Redesigning a minibinder for a plant Alba-like domain

The starting design was a 73-residue minibinder that laid two helices and their connecting loop against a DNA/RNA-binding protein Alba-like domain-containing protein from Streptophytina. Every structure and binding outcome described here was computed, and none was measured.

Target sequence: MEGITEGVNNLNIMDSSPSNNNNKKNRIQVSNTKKPLFFYVNLAKRYMQQYNEVELSALGMAIATVVTIAEILKNNGLAVEKKIMTSTIDMREESGGRPVQKAKIEILLAKSEKFDELMAAAAAEDALENEEQS

Starting design: NSKKEKLKKMYEEELEELIKDLEELMEAIILAASKTKDPEIKKALIKFAIKIAVEAFKKIIKLFEEIAKEIEQ

Co-folded model of the target and the binder:
Amino acid sequence: MEGITEGVNNLNIMDSSPSNNNNKKNRIQVSNTKKPLFFYVNLAKRYMQQYNEVELSALGMAIATVVTIAEILKNNGLAVEKKIMTSTIDMREESGGRPVQKAKIEILLAKSEKFDELMAAAAAEDALENEEQS
Amino acid sequence: NSKKEKLKKMYEEELEELIKDLEELMEAIILAASKTKDPEIKKALIKFAIKIAVEAFKKIIKLFEEIAKEIEQ
Repeated sequence: MEGITEGVNNLNIMDSSPSNNNNKKNRIQVSNTKKPLFFYVNLAKRYMQQYNEVELSALGMAIATVVTIAEILKNNGLAVEKKIMTSTIDMREESGGRPVQKAKIEILLAKSEKFDELMAAAAAEDALENEEQS
Repeated sequence: NSKKEKLKKMYEEELEELIKDLEELMEAIILAASKTKDPEIKKALIKFAIKIAVEAFKKIIKLFEEIAKEIEQ
């Protein structure tokens, strides 16, 4: 179980720095176009269920997607905002273009008081719908 | 005069880059702000946009101060 792979991952010596991995177990970095919005919403629900909190982050145009995910979860009563952070970061594009600044957002969401109730109700509703439609 | 022409071209290019950088940052922030109805998120994005605009304006002012110093020479 704690084999050589986990040992290599625990070396704390690489660009894959452990602080990024450890601090980001409940972190979703949203990319702007390849996944449907619903994918991120469901992943965020899963992370809140597992870790009580989820951190959403995005750069550039993907900021709008993170904002939409957070708004959906809040409007559904599933999450509350704990922290909103904004910053700029300097980036160099791999294609050899000039370095550019990108806007960054990070939103920390925690389970609402009604999270467990609402998740259970949604699961029960899905089971009923599957029986009717099947 | 030749010195002034080269300096003018250099500063025009710097100004264009600052404006392009500002446009890219603002596009992402304003799009996100326009799509959300959440008041806390919208407020954070607007404050962010204002901060970026102020920083860009300071850079532009500094650029013109450099131009004035070099013209005086």

The binder's first helix ran from a pair of salt bridges, joining its Glu17 and Asp21 to target Arg98, across to a target helix bearing Met61, Ile63 and Ala64. Its loop met target Glu71 and Lys74. From its second helix, Ile41, Ala44 and Phe48 reached the target's strands, including Ile84, Thr86 and Ala103. Each step made several changes to the incumbent, the best design up to that point.

1. D21E/E24I/D38E/F48L left the binder a much weaker one in the prediction, and it settled in a different pose. Binder positions 21 and 38 lost their salt bridges to target Arg98 and Lys74, despite keeping their charge. The new Ile24 lay against target Thr88, Gln101 and Ala103, while Leu48 moved over to target Ile84. With the whole binder displaced, no single change could be blamed.

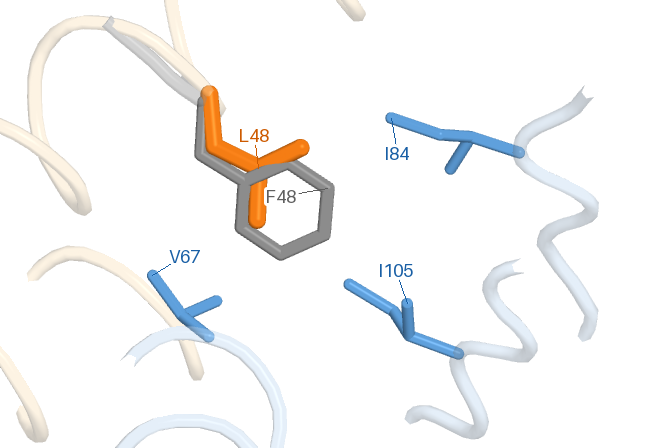
F48L in superimposed designs, with the old side chain gray, the new one orange, and target Val67, Ile84 and Ile105 blue. Throughout, dashed lines are the polar contacts of just the one model drawn; the description keeps to bonds found in a majority of the models.

2. The K37H/D38K/I41Y/L45Y variant's predicted engagement with the target faded sharply, again in an altered pose. Binder loop positions 37 and 38 let go of target Glu71 and Lys74, and both new tyrosines on the second helix ended up by target Thr68. Their rings may have been too large for the space around target Val67.

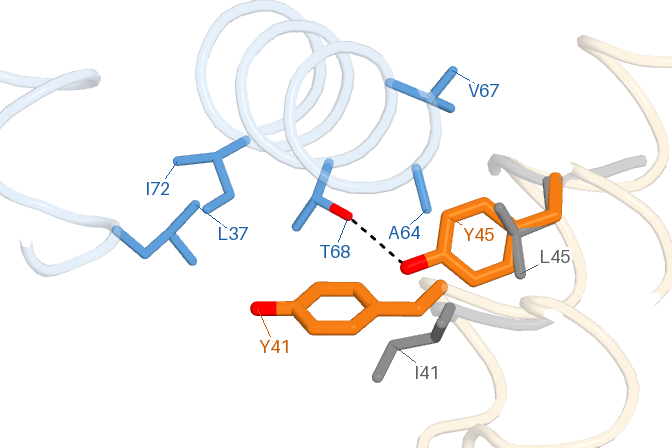
I41Y/L45Y in superimposed designs, with target Ala64, Val67 and Thr68.

3. Modelled engagement of the target by the D21Q/E24V/L25Q/E40F variant waned greatly, and the binder could not be placed reliably. The changes removed the charge that paired binder Asp21 with target Arg98, and replaced Leu25, which had rested on target Gln101, Lys102 and Ala103. Binder Glu24 and Glu40 had only grazed the target. Without a trustworthy pose, the cause stayed open.

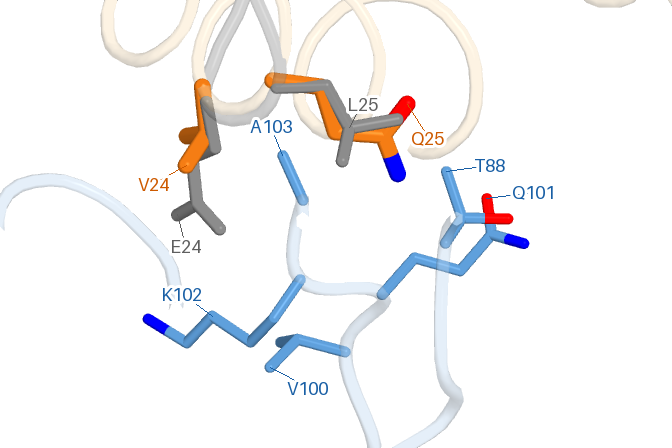
L25Q/E24V overlaid on the incumbent's pose, with target Val100, Gln101, Lys102 and Ala103.

4. Predicted affinity after E24K/A28L/T36A/E40D was greatly reduced, with no dependable placement of the binder. Its Ala28 had sat against target Gly60 and Met61, where a leucine might be crowded. In the loop, alanine lacked the hydroxyl with which binder Thr36 could hydrogen-bond to target Glu71.

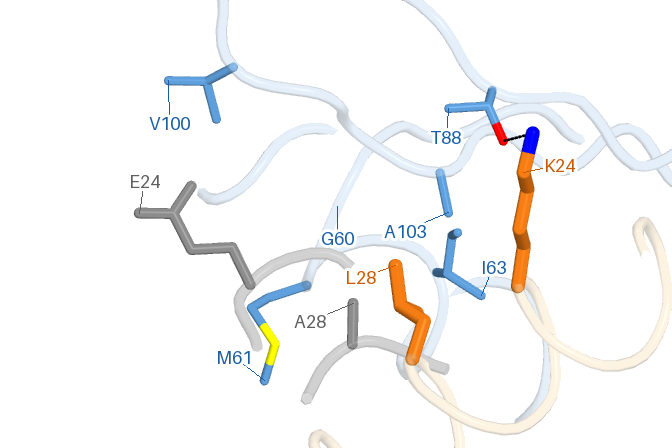
A28L/E24K with target Gly60, Met61 and Val100.

5. Where I29W/L31Y/K37Y/F48L was made, the computed affinity slipped a long way. Binder Tyr31 kept the contacts with target Met61 and Ala64, and Tyr37 kept the backbone hydrogen bond to target Glu71. Trp29 found no lasting partner, and Leu48 held target Thr86 and Ala103 but lost Ser87 and Thr88. These modest differences did not explain so large a drop.

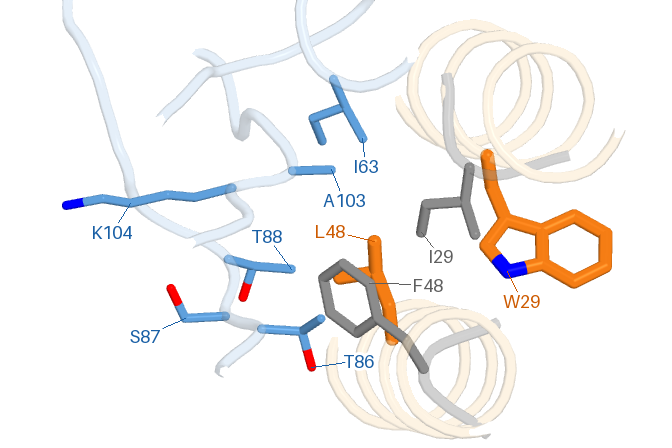
F48L/I29W with target Thr86, Ser87, Thr88 and Ala103.

6. E17D/L25F/K37Q/F48L was predicted, relative to the incumbent, to be detrimental to binding. Binder Asp17 still formed the salt bridge with target Arg98, and Gln37 preserved the backbone bond to target Glu71. Phe25 spread onto target Thr88, while Leu48 withdrew from Thr88 and Ala103. Coverage of the strands was mostly redistributed, leaving no obvious cause.

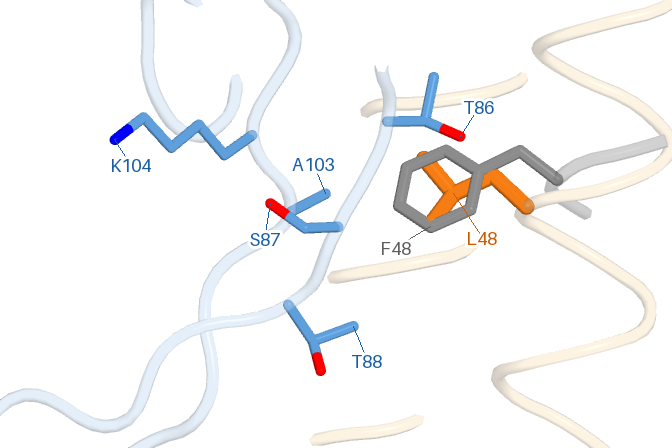
F48L with target Thr86, Ser87, Thr88 and Ala103.

7. A28W/I29L/I41A/F48L left a far weaker predicted binder whose position was uncertain. Tryptophan put a large ring where binder Ala28 had fitted against target Gly60 and Met61, and alanine removed most of the side chain with which Ile41 had reached target Val67. Crowding at one spot and a cavity at the other were plausible causes.

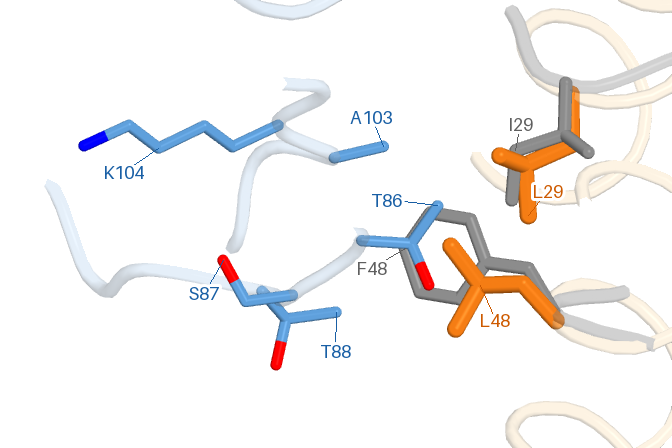
F48L/I29L overlaid on the incumbent's pose, with target Thr86, Thr88 and Ala103.

8. The E14W/D21N/L25Q/A56Y variant's predicted engagement intensified, and it became the incumbent. Binder positions 14 and 56 had been idle, but now Trp14 lay against target Arg98 and Tyr56 against target Gln101. Asn21 traded the Arg98 salt bridge for a hydrogen bond to the Gln101 backbone, and binder Gln25 and Glu55 also bonded to Gln101. Amides can both donate and accept hydrogen bonds, which probably suited this polar stretch of strand. L25Q had also appeared in step 3, so its worth could not be judged apart from its companions.

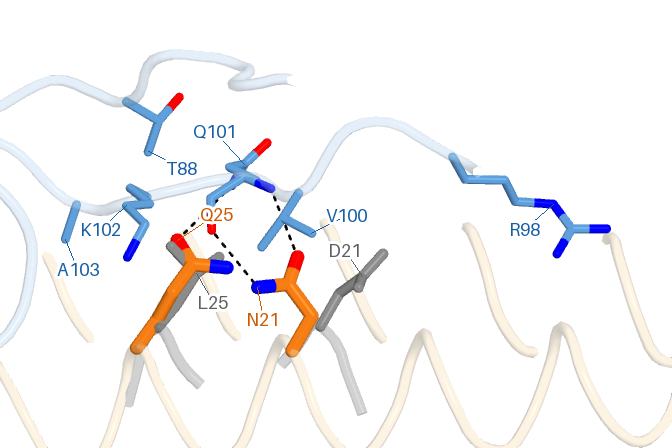
L25Q/D21N with target Arg98, Gln101, Lys102 and Ala103.

9. Modelled engagement by the D38S/I41L/F48L/I52L variant intensified, and these changes were carried forward with those of step 8. Binder Asp38 had paired with target Lys74 but sat near the like charge of target Glu81, to which the neutral Ser38 now hydrogen-bonded. Leu41 kept target Val67 and Ile84 and exchanged Glu81 for Ile107, a wholly hydrophobic setting. Leu48 lay on target Thr86 and Ala103, and Leu52 shifted from Thr88 to Ala103. Binder Asn21 released target Gln101 as Gln25 took up its backbone. Less repulsion and a snugger fit may both have helped, and F48L, previously seen only in losing variants, proved compatible with a gain.

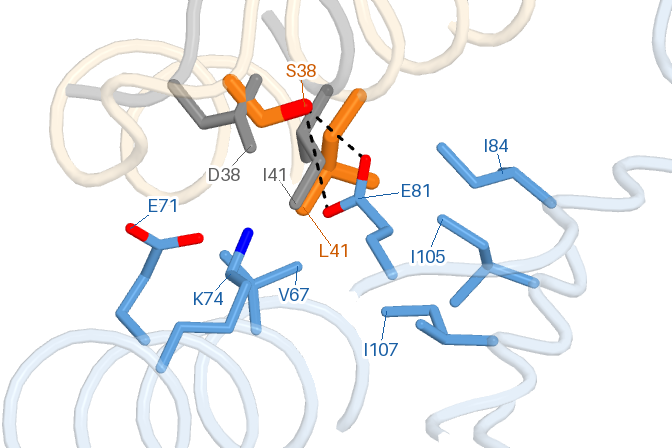
I41L/D38S with target Val67, Lys74, Glu81, Ile84 and Ile107.

10. Predicted affinity after L41F/L48I/L52F/E55D was sharply reduced. Binder Phe41 touched more of the target, including the charged Glu71 and Glu81, and Phe52 extended across target Thr88, Gln101 and Lys102. However, the shorter Asp55 no longer reached target Gln101, and binder Gln25, Ile29 and Lys35 lost contacts with target Gln101, Ile63 and Thr68, respectively. Extra bulk on the second helix may have unseated the first.

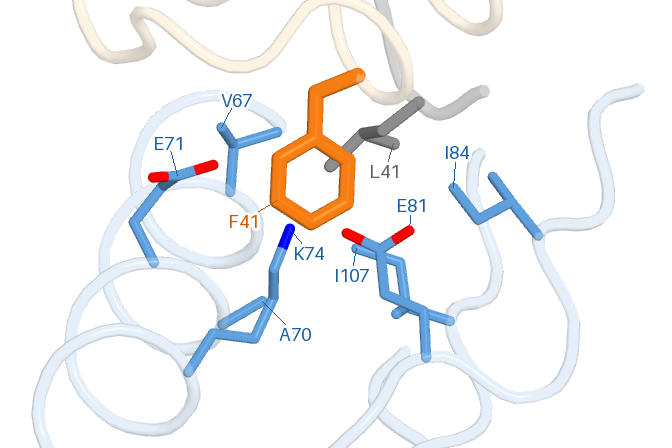
L41F with target Val67, Glu71, Glu81, Ile84 and Ile107.

11. Where K35R/E40Q/L52F/Y56F was made, computed affinity was roughly preserved, and the incumbent stayed. Binder Arg35 kept the hydrogen bond to target Thr68 and added one to the backbone of target Ala64, while Gln40 remained peripheral. Phe56, lacking a hydroxyl, lost its bond to target Gln101, as did binder Gln25, but Phe52 and Asn21 gained bonds there. The exchanges seemed to cancel.

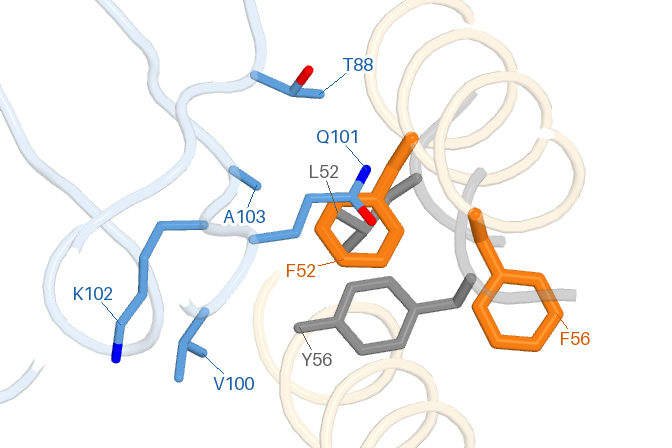
L52F/Y56F with target Thr88, Gln101, Lys102 and Ala103.

12. E13W/E24D/L41G/K51S was predicted to harm binding. Binder Trp13 stayed clear of the target, and Asp24 still touched target Met61. Gly41, with no side chain, vacated the patch formed by target Val67, Ile84 and Ile107, and Ser51 fell short of target Thr88. The emptied hydrophobic patch was a likely contributor, though binder Glu17 also lost its salt bridge.

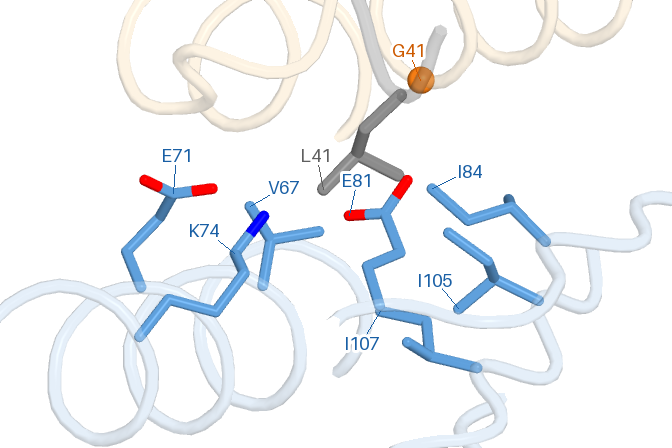
L41G with target Val67, Ile84 and Ile107.

13. Q25H/A32I/L41K/K51N left a much weaker binder by prediction, with no reliable pose. Binder Gln25 had bonded to the backbone of target Gln101 and Ala103, and Ala32 had nestled against target Ile63 and Val67. Lysine at binder position 41 would have brought a charge into the hydrophobic patch, which is usually costly, but any of these changes could have contributed.

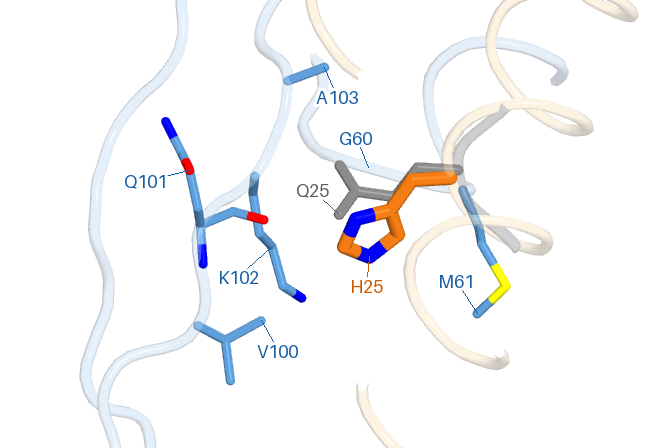
Q25H overlaid on the incumbent's pose, with target Gly60, Gln101, Lys102 and Ala103.

14. The E17N/I29M/Y56W/K59N variant's predicted engagement remained about steady, so it was not adopted. Binder Asn17 gave up the salt bridge to target Arg98, Trp56 only brushed target Gln101, and Glu55 lost its hydrogen bonds. In apparent compensation, binder Asn59 bonded to target Arg98 and the Pro99 backbone, and Met29 added target Ala103 to its contact with Ile63.

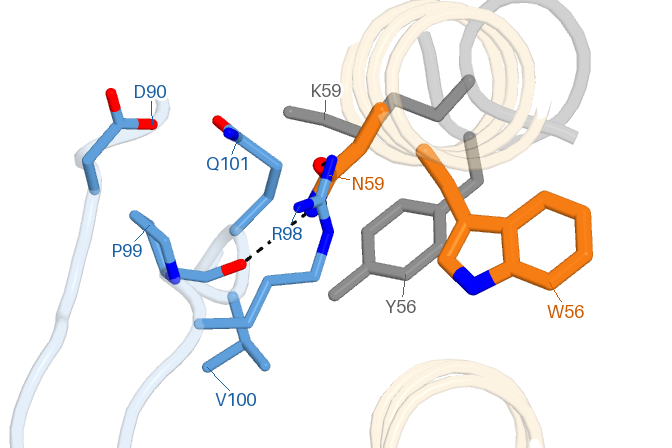
K59N/Y56W with target Arg98, Pro99 and Gln101.

15. Modelled engagement by the A44Q/L45E/L48F/K59I variant waned steeply, and the binder took up a different pose. Its Leu45 had lain on target Val67 and Ile105, but neither Glu45 nor Gln44 held a contact. Phe48 moved to target Glu71, Ile72 and Asn75, and Ile59 arrived at Val67, Ile84 and Ile105. The cost of burying a carboxylate at binder position 45 may have driven the rearrangement.

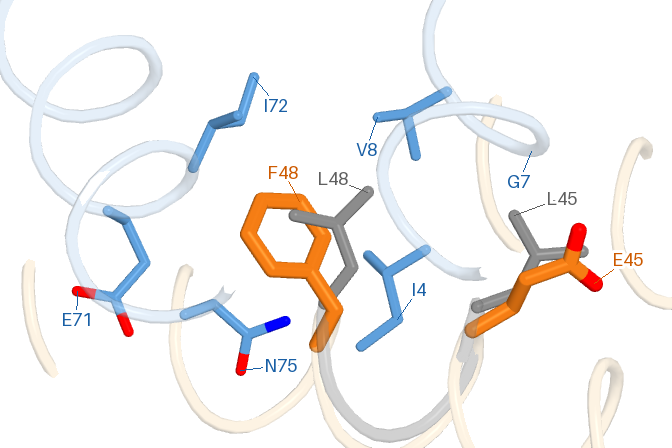
L48F/L45E in superimposed designs, with target Glu71, Ile72 and Asn75.

16. Predicted affinity after Q25Y/I29L/K51Q/L52F was much reduced. Binder Tyr25 bonded to target Lys102 but lost glutamine's bonds to the Gln101 and Ala103 backbone. Gln51 drew back from target Thr88, and binder Lys35 and Glu55 lost bonds to target Thr68 and Thr88. Phe52 made the same contacts as in the neutral step 11, suggesting that the trouble lay in the other changes or in the combination.

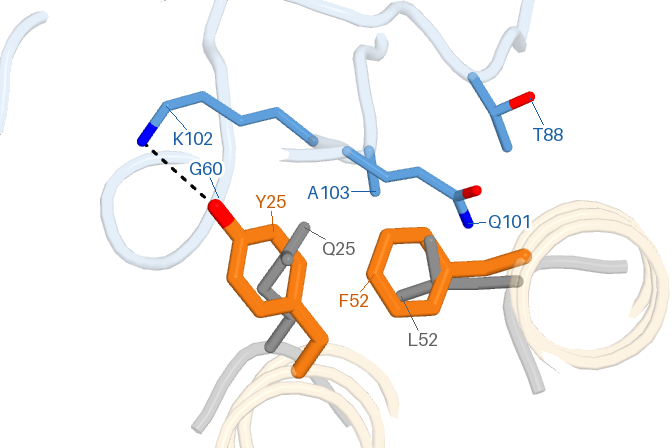
Q25Y/L52F with target Gly60, Thr88, Gln101, Lys102 and Ala103.

17. Where A28L/A32L/K47D/F57Y was made, computed affinity slipped. Both new leucines added contact with target Ala64, while binder Asp47 and Tyr57 contributed little or nothing to the interface. Nearby, binder Glu24 lost target Met61, and Gln25 lost target Gly60 and Lys102. The larger side chains may have propped the first helix away from a surface that alanines had let it approach.

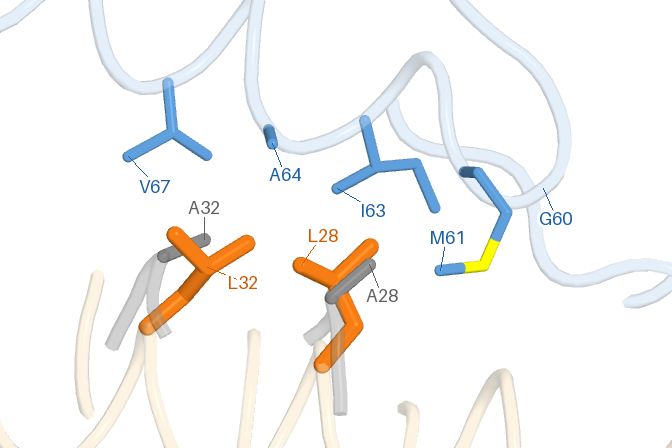
A32L/A28L with target Gly60, Met61, Ile63, Ala64 and Val67.

18. K35R/A44D/L52M/Y56Q was, by prediction, detrimental to binding. Binder Arg35 kept the bond to target Thr68, and Met52 broadened its reach to target Thr88 and Gln101. Asp44 set a charge against hydrophobic target Ile84, and neighboring binder Leu45 lost target Val67. Gln56 largely released target Gln101, but similar losses had been tolerated in steps 11 and 14, making Asp44 a reasonable, if unproven, suspect.

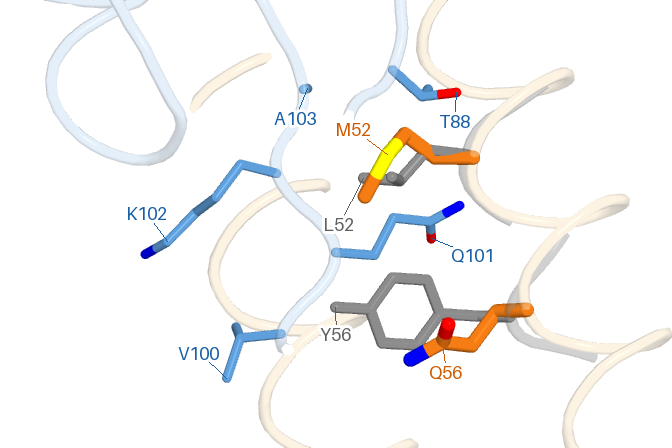
L52M/Y56Q with target Thr88, Gln101 and Ala103.

19. E17S/N21Y/E24D/K59M left an about equally good predicted binder, and the incumbent stood. Binder Ser17 dropped the salt bridge to target Arg98, and Glu55 again lost its hydrogen bonds. Tyr21 bonded to target Glu93 and joined Met59 against target Val100, while Asp24 stayed on target Met61. As in step 14, new contacts at this end of the interface seemed able to replace old ones.

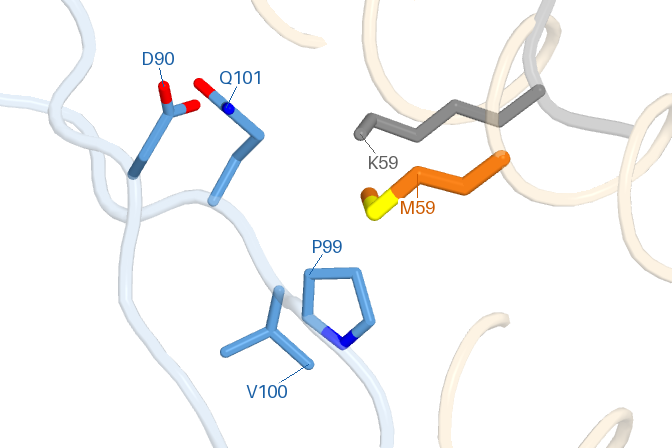
K59M with target Pro99, Val100 and Gln101.

The best design overall came from step 9 and combined E14W/D21N/L25Q/A56Y with D38S/I41L/F48L/I52L. It was predicted to bind far better than the start, and its interface was modelled with confidence.

Final design: NSKKEKLKKMYEEWLEELIKNLEEQMEAIILAASKTKSPELKKALIKLAIKLAVEYFKKIIKLFEEIAKEIEQ

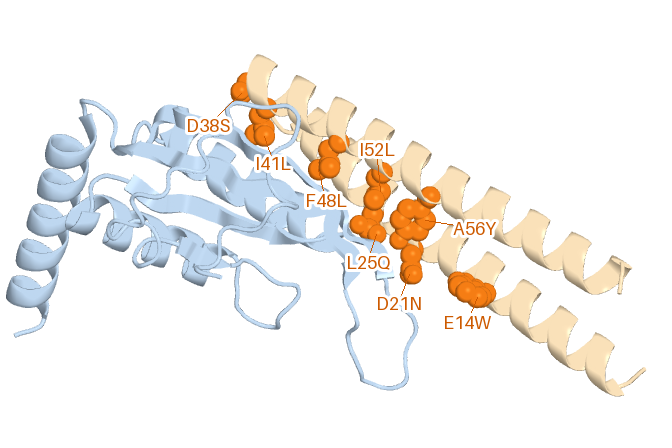
The whole final complex, with the target pale blue, the binder pale orange, and side chains that differ from the start as orange spheres.

Because changes always came in groups, what this target wants has to be inferred from patterns. The predictions favor a core of medium-sized aliphatic side chains on the binder's second helix: Leu41 and Leu45 against target Val67, Ile84, Ile105 and Ile107, and Leu48 and Leu52 over target Ala103. Position 52 could also take phenylalanine. On the first helix they favor small alanines at 28 and 32, close against target Met61, Ile63 and Val67, with Ile29 between them.

Around that core, the predictions favor hydrogen-bonding partners: binder Gln25 for the backbone of target Gln101 and Ala103, Lys35 or arginine for target Thr68, Thr36 for target Glu71, and a neutral Ser38 beside target Glu81. Binder Trp14 covers target Arg98, and Lys51, Glu55 and Tyr56 meet target Thr88 and Gln101, though individual bonds at this end looked replaceable, and binder positions 17, 21, 56 and 59 accepted varied side chains.

The predictions argue against enlarging binder positions 28 and 32, hollowing out 41, putting aromatic rings at 25, 41 or 45, and placing charges at 41, 44 or 45. Variants that reached more of the target by adding bulk to the core often fared worse, so the models favor a close, chemically matched fit.